# Designing a minibinder against Ves

The target is the bacterial environmental stress-induced protein Ves.

Target sequence: MEFFDIRKVPVSLWRNGAGETREICCFPPATRDFNWRASIASLANSGDFPVFPQVDRVMTLLEGSEVVLDAGKAFRHTLKRYQPFTFAGDQQVKAEVTRGMSMDFNIMTHRDRCRAKVRVADRTFTTFGTRGGVVYVLSGEWQLEDKLLSPDQGAWWQQGTHTLRLLKNEGQLLFSEITYL

Starting binder sequence: NSPEDSEGLTRLQKYRISRIILRAFLIYYRDFRRRFRAYRGSRRLRAELEEQDERYRGRLRQRADRFRRERREAGREDDPEDDELLRQVEAAL

Predicted structure:
Amino acid sequence: MEFFDIRKVPVSLWRNGAGETREICCFPPATRDFNWRASIASLANSGDFPVFPQVDRVMTLLEGSEVVLDAGKAFRHTLKRYQPFTFAGDQQVKAEVTRGMSMDFNIMTHRDRCRAKVRVADRTFTTFGTRGGVVYVLSGEWQLEDKLLSPDQGAWWQQGTHTLRLLKNEGQLLFSEITYL
Amino acid sequence: NSPEDSEGLTRLQKYRISRIILRAFLIYYRDFRRRFRAYRGSRRLRAELEEQDERYRGRLRQRADRFRRERREAGREDDPEDDELLRQVEAAL
């Protein structure tokens, strides 16, 4: 299990100038042929997404301006805050950002090896031990093992049963559950 | 195969991109701060907004520091528009 704080994650600038990315994890690490990957992107301009062959994506708007994902005849979808949207990563997609910046959580999975389900949790829960996971605190205070997690903080794991405890009356946490095929 | 691959970016490209990112976030933060200043609801939600404001100020500082570094490394420290952008960032902080 690895803990992270996005304030300490290095930033990669996009070549096309449309945004930046903080990679949370990539499994296996440092490979273009990953099973699954988690990142946070900040979009500053409209632009095309790169195509990722054989990859599915779940994208969740965290903060900022709404983003329209336009894949022509395949779909046109407006990301709403905390509402995950699943789409094929090998689809040609243009992101439209009309004002300011958005901040988006991304889970990418290799279609033949695993799949992801992403949800916002608002109460204590326990995970399935055969599944991977990523948790990212949106609001409130949470406990995972003996660690306290606040907004901008989270953890990821490849396997194991974990309990995410909400410590106060209200809080939200983005949970990405990875099921291996 | 990642859109985030910044390998091979020139110093000038890093400078220009970091400026775009800083400017976009400043716009977003100004909108947030305006809404925060206008908020007159519950004390608990106001406290949450204060915590969020501190996080956003940290992000604004981080992006400004990156822009200053990339500007210096690109040899572009005498652009008046960049000086104005940085003044606007300081005024927002």

However plausible, the structures and binding effects described here are computed predictions, not measurements.

## The patch around target Glu20 and Met101, and the binder's opening loop

The first candidate swaps Ile21 to Val in the binder's first helix, which is expected to reduce affinity sharply. Ile21 rests against target Glu20 and Met101, whereas the valine version cannot be placed reliably on the target. Valine is only one carbon smaller, so the site seems to need the full reach of isoleucine. The starting design is kept.

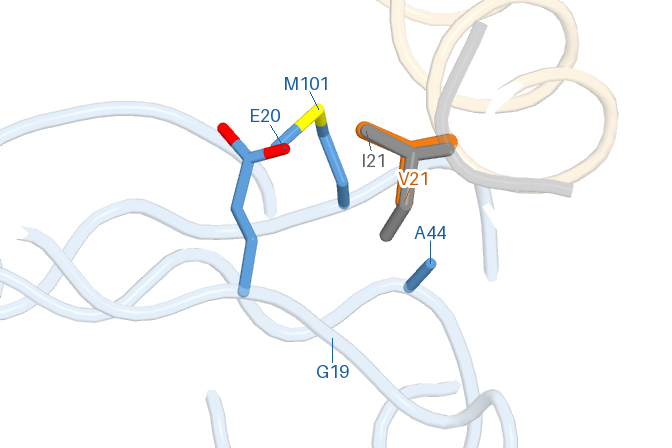
Binder Ile21 to Val beside target Gly19, Glu20, Ala44 and Met101, with the old side chain in gray, the new one in orange and target residues in blue. Throughout, dashed lines are the polar contacts of just the one model drawn; some don't hold up in repeat predictions, and the text doesn't count them.

Pairing Pro3 to Trp in the binder's opening loop with Ala24 to Met in its first helix is predicted to destabilize the complex. Pro3 lies against target Pro50 and Phe52, and Ala24 against target Ala44 and Met101. Either larger side chain might crowd its site, but there is no trustworthy model of the complex, and the two effects cannot be separated.

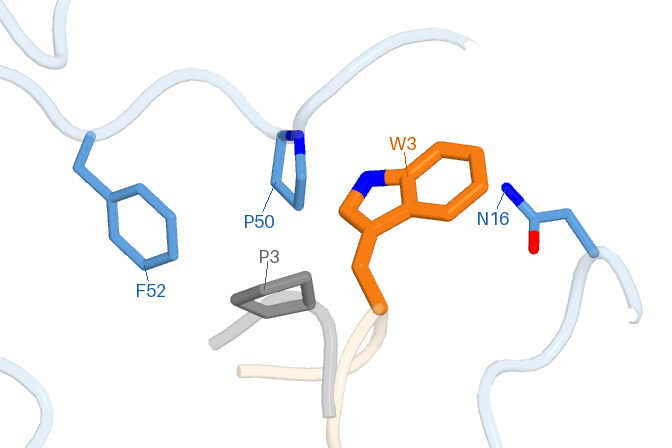
Binder Pro3 to Trp, with target Asn16, Pro50 and Phe52.

In the binder's second helix, Arg63 to Tyr is expected to enhance affinity greatly. The arginine forms a salt bridge with target Glu20 and a hydrogen bond to target Ser42, but it also sits near the positive charge of target Arg22. Tyrosine hydrogen-bonds to Glu20 and lies against it, so it probably keeps a useful partner while shedding the repulsion.

Elsewhere, binder Arg66 gains a salt bridge to target Glu20, while binder Lys14 and Ala24 meet target Leu13 and Gly100, respectively. This becomes the best design so far, and Tyr63 is carried forward.

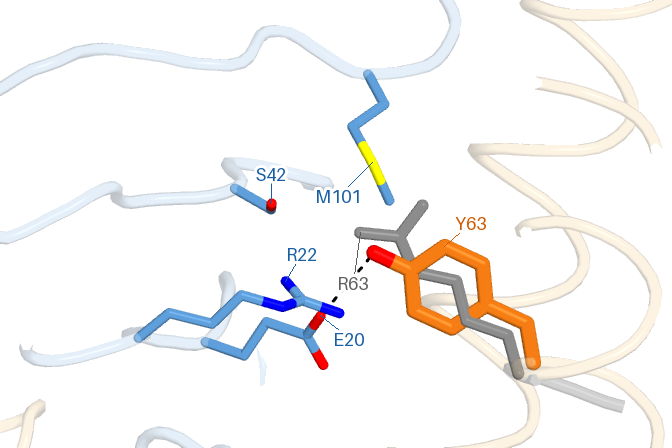
Binder Arg63 to Tyr among target Glu20, Arg22, Ser42 and Met101.

Swapping binder Ile21 to Asn is predicted to destabilize the complex severely. A short polar amide replaces the hydrocarbon that meets target Glu20 and Met101, and no dependable binding arrangement emerges. Together with the valine result, this suggests that the position needs a nonpolar side chain of sufficient size.

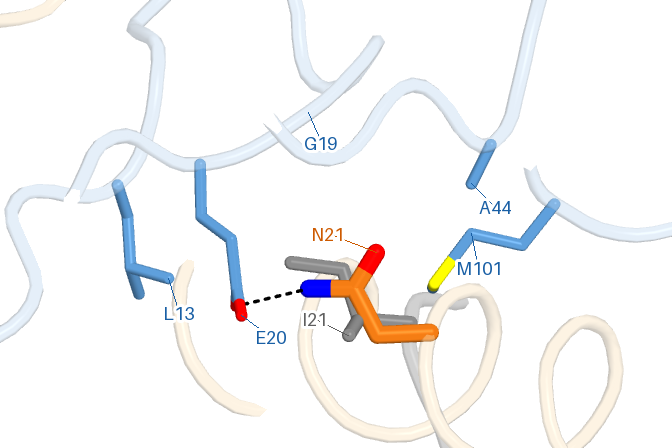
Binder Ile21 to Asn, with target Leu13, Gly19, Glu20, Ala44 and Met101.

## The acidic patch at target Glu63 and Asp152, and the loop around target Leu13

The next candidate combines Tyr56 to Lys with Tyr63 to Thr in the binder's second helix, and is expected to reduce affinity by a wide margin. Each tyrosine supplies both packing and a hydrogen bond, Tyr56 to target Glu63 and Tyr63 to target Glu20. With both rings gone, the binder's placement is uncertain, and neither swap can be blamed alone.

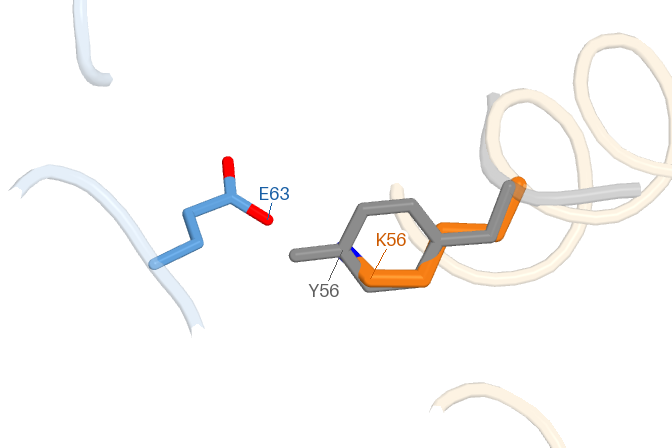
Binder Tyr56 to Lys near target Glu63, with the variant overlaid on the earlier design's pose.

Arg55 to Tyr, in the same binder helix, is predicted to strongly destabilize the complex. Arg55 leans on target Pro151 and forms a salt bridge with target Asp152. A neutral ring cannot supply that charge pairing, which may be why no convincing bound structure is found. The same swap helps at binder position 63, so an arginine has to be judged by its surroundings.

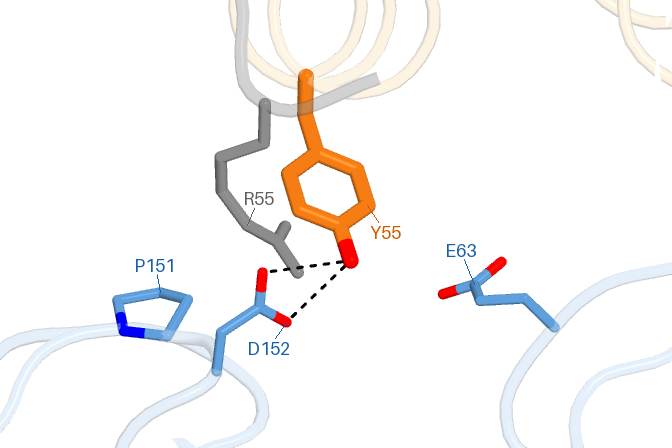
Binder Arg55 to Tyr beside target Glu63, Pro151 and Asp152.

In the binder's opening loop, Gly8 to Met is expected to reduce affinity. Glycine only grazes target Arg15, and methionine finds no lasting partner. Meanwhile, binder Glu4 loses its packing against target Trp14 and Thr21, and binder Ser6 no longer rests on target Leu13. The added bulk may shift the loop while offering nothing in return.

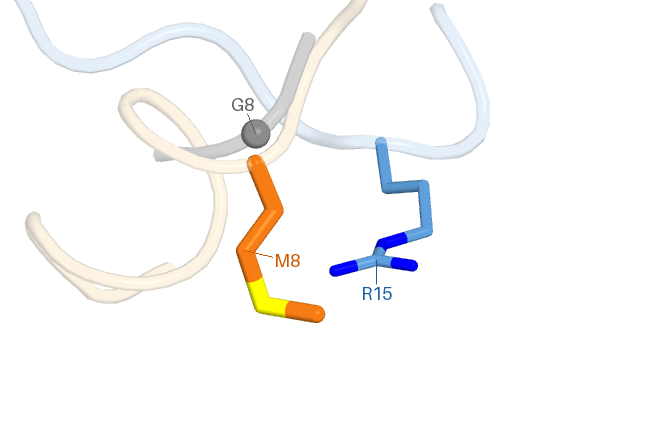
Binder Gly8 to Met, with target Arg15.

Changing Tyr28 to Pro in the binder's first helix leaves predicted affinity about the same. Proline keeps the contact with target Gly64 but gives up the hydrogen bond to target Glu63, and some packing elsewhere disappears, including that of binder Ile21 on target Met101. Since proline also tends to disturb helices, the contacts do not explain this tolerance. Tyr28 stays in the best design so far.

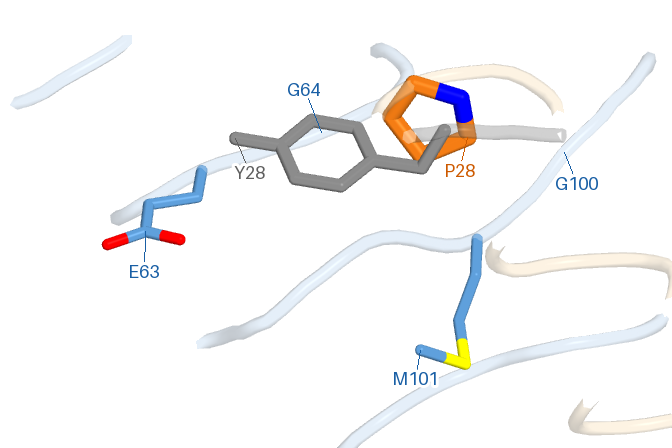
Binder Tyr28 to Pro near target Glu63, Gly64, Gly100 and Met101.

Binder Tyr56 to Arg is predicted neither to stabilize nor to destabilize the complex appreciably. A salt bridge to target Glu63 replaces the tyrosine's hydrogen bond and packing, but the new charge lies near target Arg81. Binder Glu51 also approaches target Glu141, another pairing of like charges. Attraction and repulsion may roughly cancel, and the swap is not kept.

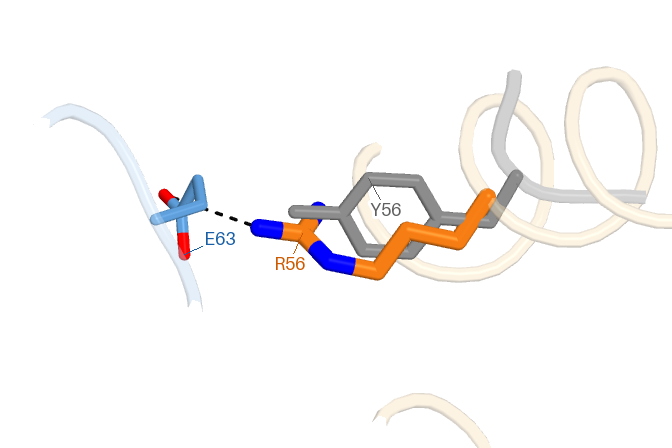
Binder Tyr56 to Arg beside target Glu63.

A swap of Lys14 to Gly in the binder's first helix is expected to reduce affinity substantially. Lysine lies against target Leu13, which glycine hardly reaches. Binder Glu4 also loses its packing on target Thr21 and its salt bridge with target Arg37, although binder Tyr28 gains a hydrogen bond to the backbone of target Gly64. Lysine's long hydrocarbon stem probably matters here, and glycine may loosen the helix as well.

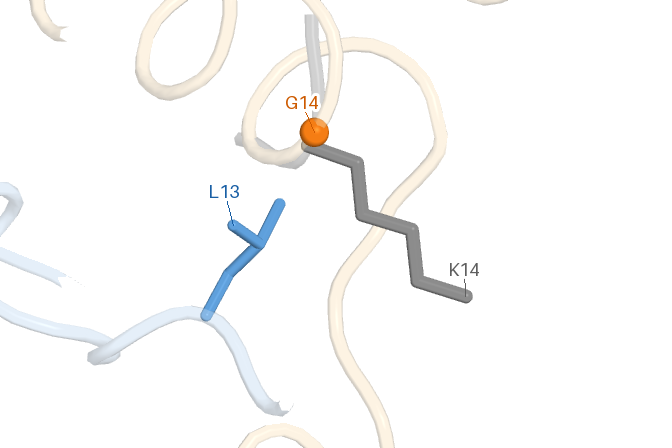
Binder Lys14 to Gly, with target Leu13.

With Asp5 to Glu in the binder's opening loop, expected affinity is essentially unchanged. Aspartate merely brushes target Leu13, Arg15 and Arg32, and glutamate has similarly faint contact with target Ser12 and Leu13. The charge is the same, and the extra length finds no firm partner. Asp5 is retained.

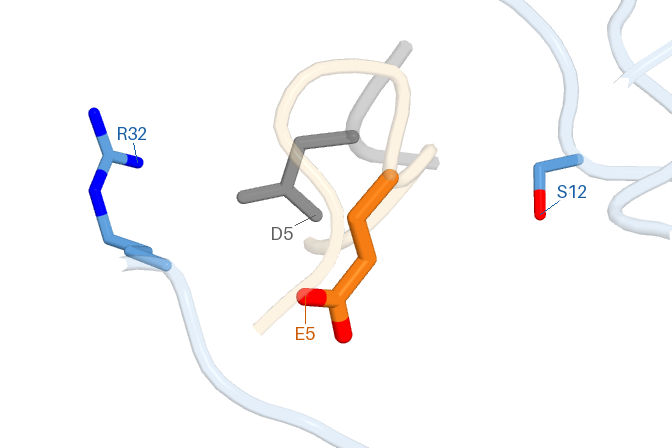
Binder Asp5 to Glu, with target Ser12 and Arg32.

Binder Pro3 to Asn makes little difference to the predicted stability of the complex. In the best design so far, Pro3 touches target Pro50 and shares a backbone hydrogen bond with target Arg15. Asparagine only skims the surface around target Trp14 and Pro50, and binder Glu7 loses its backbone hydrogen bond to Arg15. These particular loop contacts appear dispensable, but the swap offers no gain and is dropped.

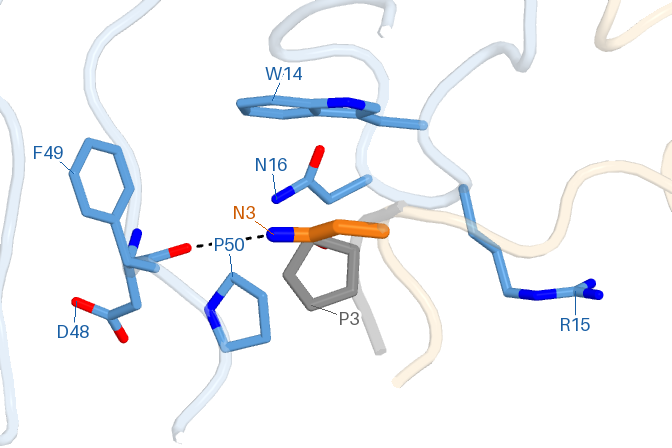
Binder Pro3 to Asn among target Trp14, Arg15, Asn16, Asp48, Phe49 and Pro50.

## The binder's second helix and its neighbours

Glu70 to Tyr, in the binder's second helix, is predicted to stabilize the complex. Glutamate has no consistent contact with the target, and tyrosine only just reaches target Leu13. An aromatic ring may suit that nonpolar neighbour better than a carboxylate, though so light a touch does not fully explain the gain. Tyr70 joins Tyr63 in the best design so far.

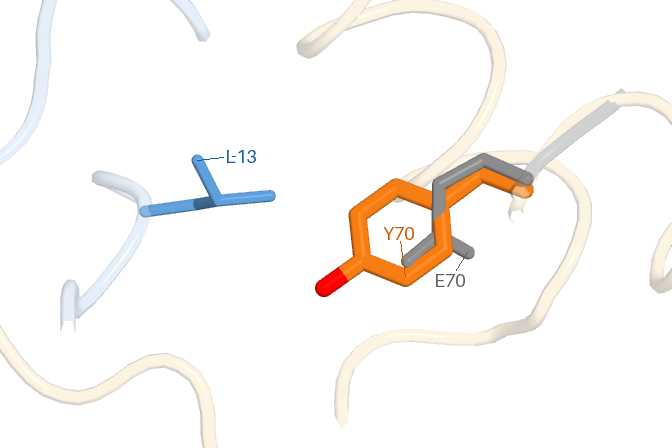
Binder Glu70 to Tyr near target Leu13.

Together, the binder swaps Arg55 to Leu and Tyr63 to Glu are expected to reduce affinity drastically. Arg55 now bridges to both target Glu63 and Asp152, which leucine cannot do, and the new glutamate would face the like charge of target Glu20. The binder finds no well-defined place on the target, and either swap or both could be responsible.

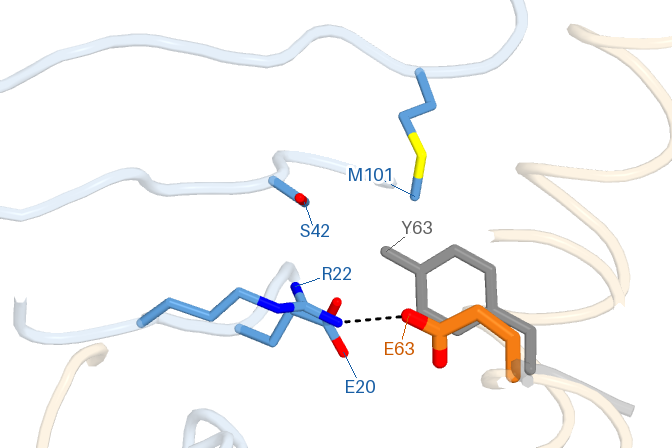
Binder Tyr63 to Glu, with target Glu20, Arg22, Ser42 and Met101.

On its own, binder Arg55 to Phe is predicted to destabilize the complex greatly. The ring settles against target Arg7, abandoning the salt bridges to target Glu63 and Asp152 and the contact with target Pro151. Binder Ile21, Arg44 and Tyr56 lose packing too. Every uncharged replacement tried at position 55 accompanies a large predicted loss, which points to a need for positive charge.

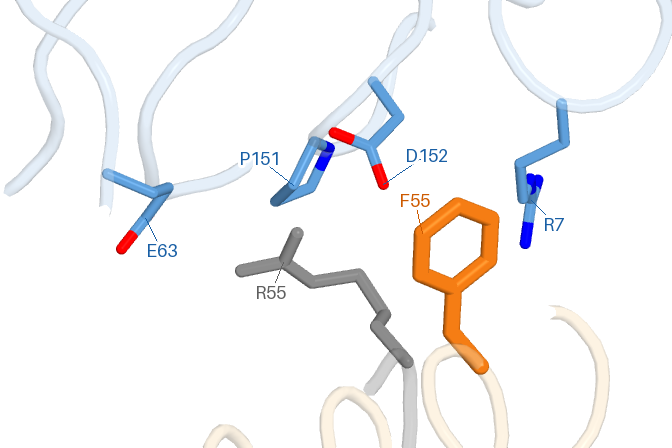
Binder Arg55 to Phe among target Arg7, Glu63, Pro151 and Asp152.

Back in the binder's opening loop, Ser6 to Ala with Gly8 to Pro is expected to leave affinity much as it is. Serine's packing on target Ser12 and Leu13 gives way to a glancing contact with target Arg15, and proline has no regular partner. Binder Ile17 gains contact with Arg15, perhaps compensating, while binder Arg44 loses packing on target Glu170. Neither swap is carried forward.

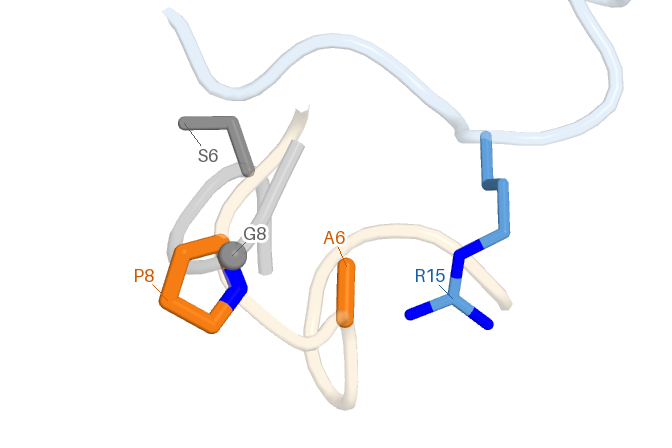
Binder Ser6 to Ala and Gly8 to Pro near target Arg15, with the old binder superimposed on the new pose.

Combining Arg59 to Trp with Tyr63 to Arg in the binder is predicted to destabilize the complex. Tryptophan lies against target Glu63 and Met103 but forfeits the salt bridges to target Glu63 and Asp152. The restored binder Arg63 again pairs with target Glu20 and Ser42, close to the positive target Arg22. Undoing the earlier tyrosine swap could account for the loss, so the tryptophan's own effect is unknown.

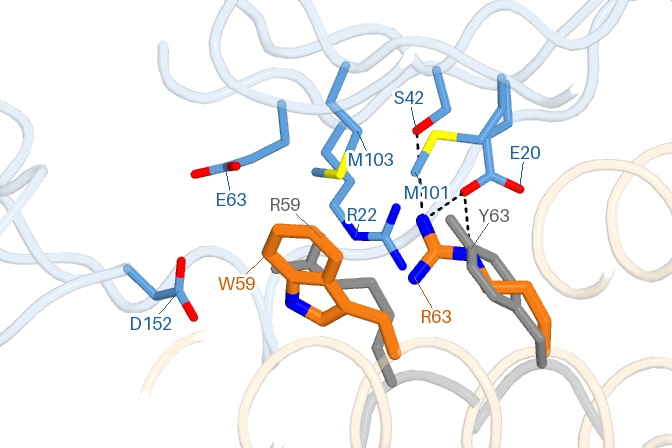
Binder Tyr63 to Arg and Arg59 to Trp, with target Glu20, Arg22, Ser42, Glu63, Met103 and Asp152.

Tyr28 to Phe in the binder's first helix, along with Gln52 to Lys in its second, is expected to enhance affinity. Tyr28 at this point rests only on target Gly64, whereas phenylalanine also reaches target Glu63 and Met103, and binder Phe25 gains contact with Met103 too. Gln52 scarcely meets target Glu63 and Arg81, and lysine puts a like charge near Arg81.

Binder Arg59 loses its salt bridge to target Glu63 and its packing on target Met103 and nears target Arg22, while binder Glu48 is no longer close to the like-charged target Glu170. Better aromatic packing may outweigh the electrostatic costs, but neither swap is tested alone. Both are kept.

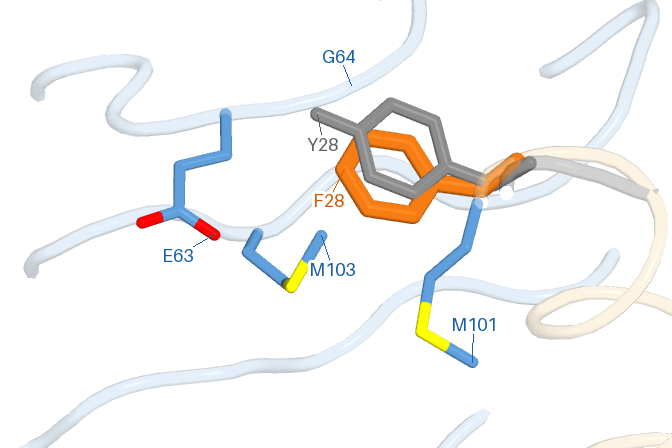
Binder Tyr28 to Phe beside target Glu63, Gly64, Met101 and Met103.

## The interface as a whole

The best design overall carries Tyr28 to Phe, Gln52 to Lys, Arg63 to Tyr and Glu70 to Tyr. Its interface is modelled with confidence, and the swaps together are expected to enhance affinity greatly over the start.

Final binder sequence: NSPEDSEGLTRLQKYRISRIILRAFLIFYRDFRRRFRAYRGSRRLRAELEEKDERYRGRLRQYADRFRRYRREAGREDDPEDDELLRQVEAAL

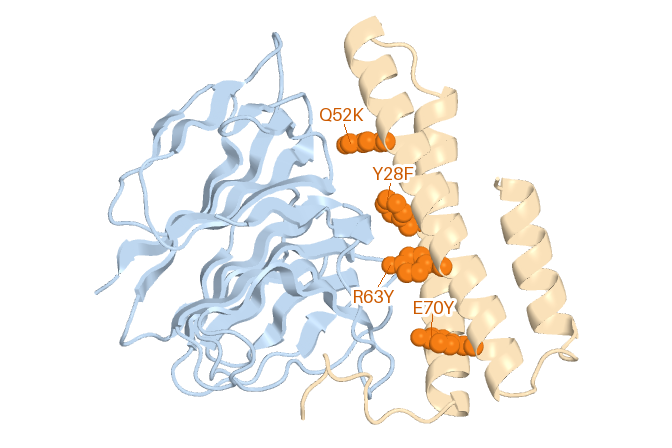
The final complex, with the target in pale blue, the binder in pale orange and the side chains that differ from the start as orange spheres.

On the binder's first helix, the predictions favor a nonpolar face: isoleucine at 21 against target Gly19 and Glu20, with Ala24, Phe25 and Phe28 covering the region around target Met101 and Met103. The evidence is firmest for Ile21, since Ala24 and Phe28 are tested only in paired swaps and Phe25 is never varied. Beside target Leu13, they favor the long side chain of binder Lys14 and a tyrosine at binder position 70.

On the second helix, they favor arginine at 55 facing target Asp152, and a neutral, hydrogen-bonding tyrosine at 63, where target Glu20 lies near target Arg22. Binder position 56 can engage target Glu63 with either tyrosine or arginine. The opening loop tolerates several swaps, though none brings a predicted gain.

The predictions argue against shortening binder Ile21 or making it polar, removing the charge at 55, returning a charge to 63, cutting Lys14 down to glycine, or placing methionine at 8.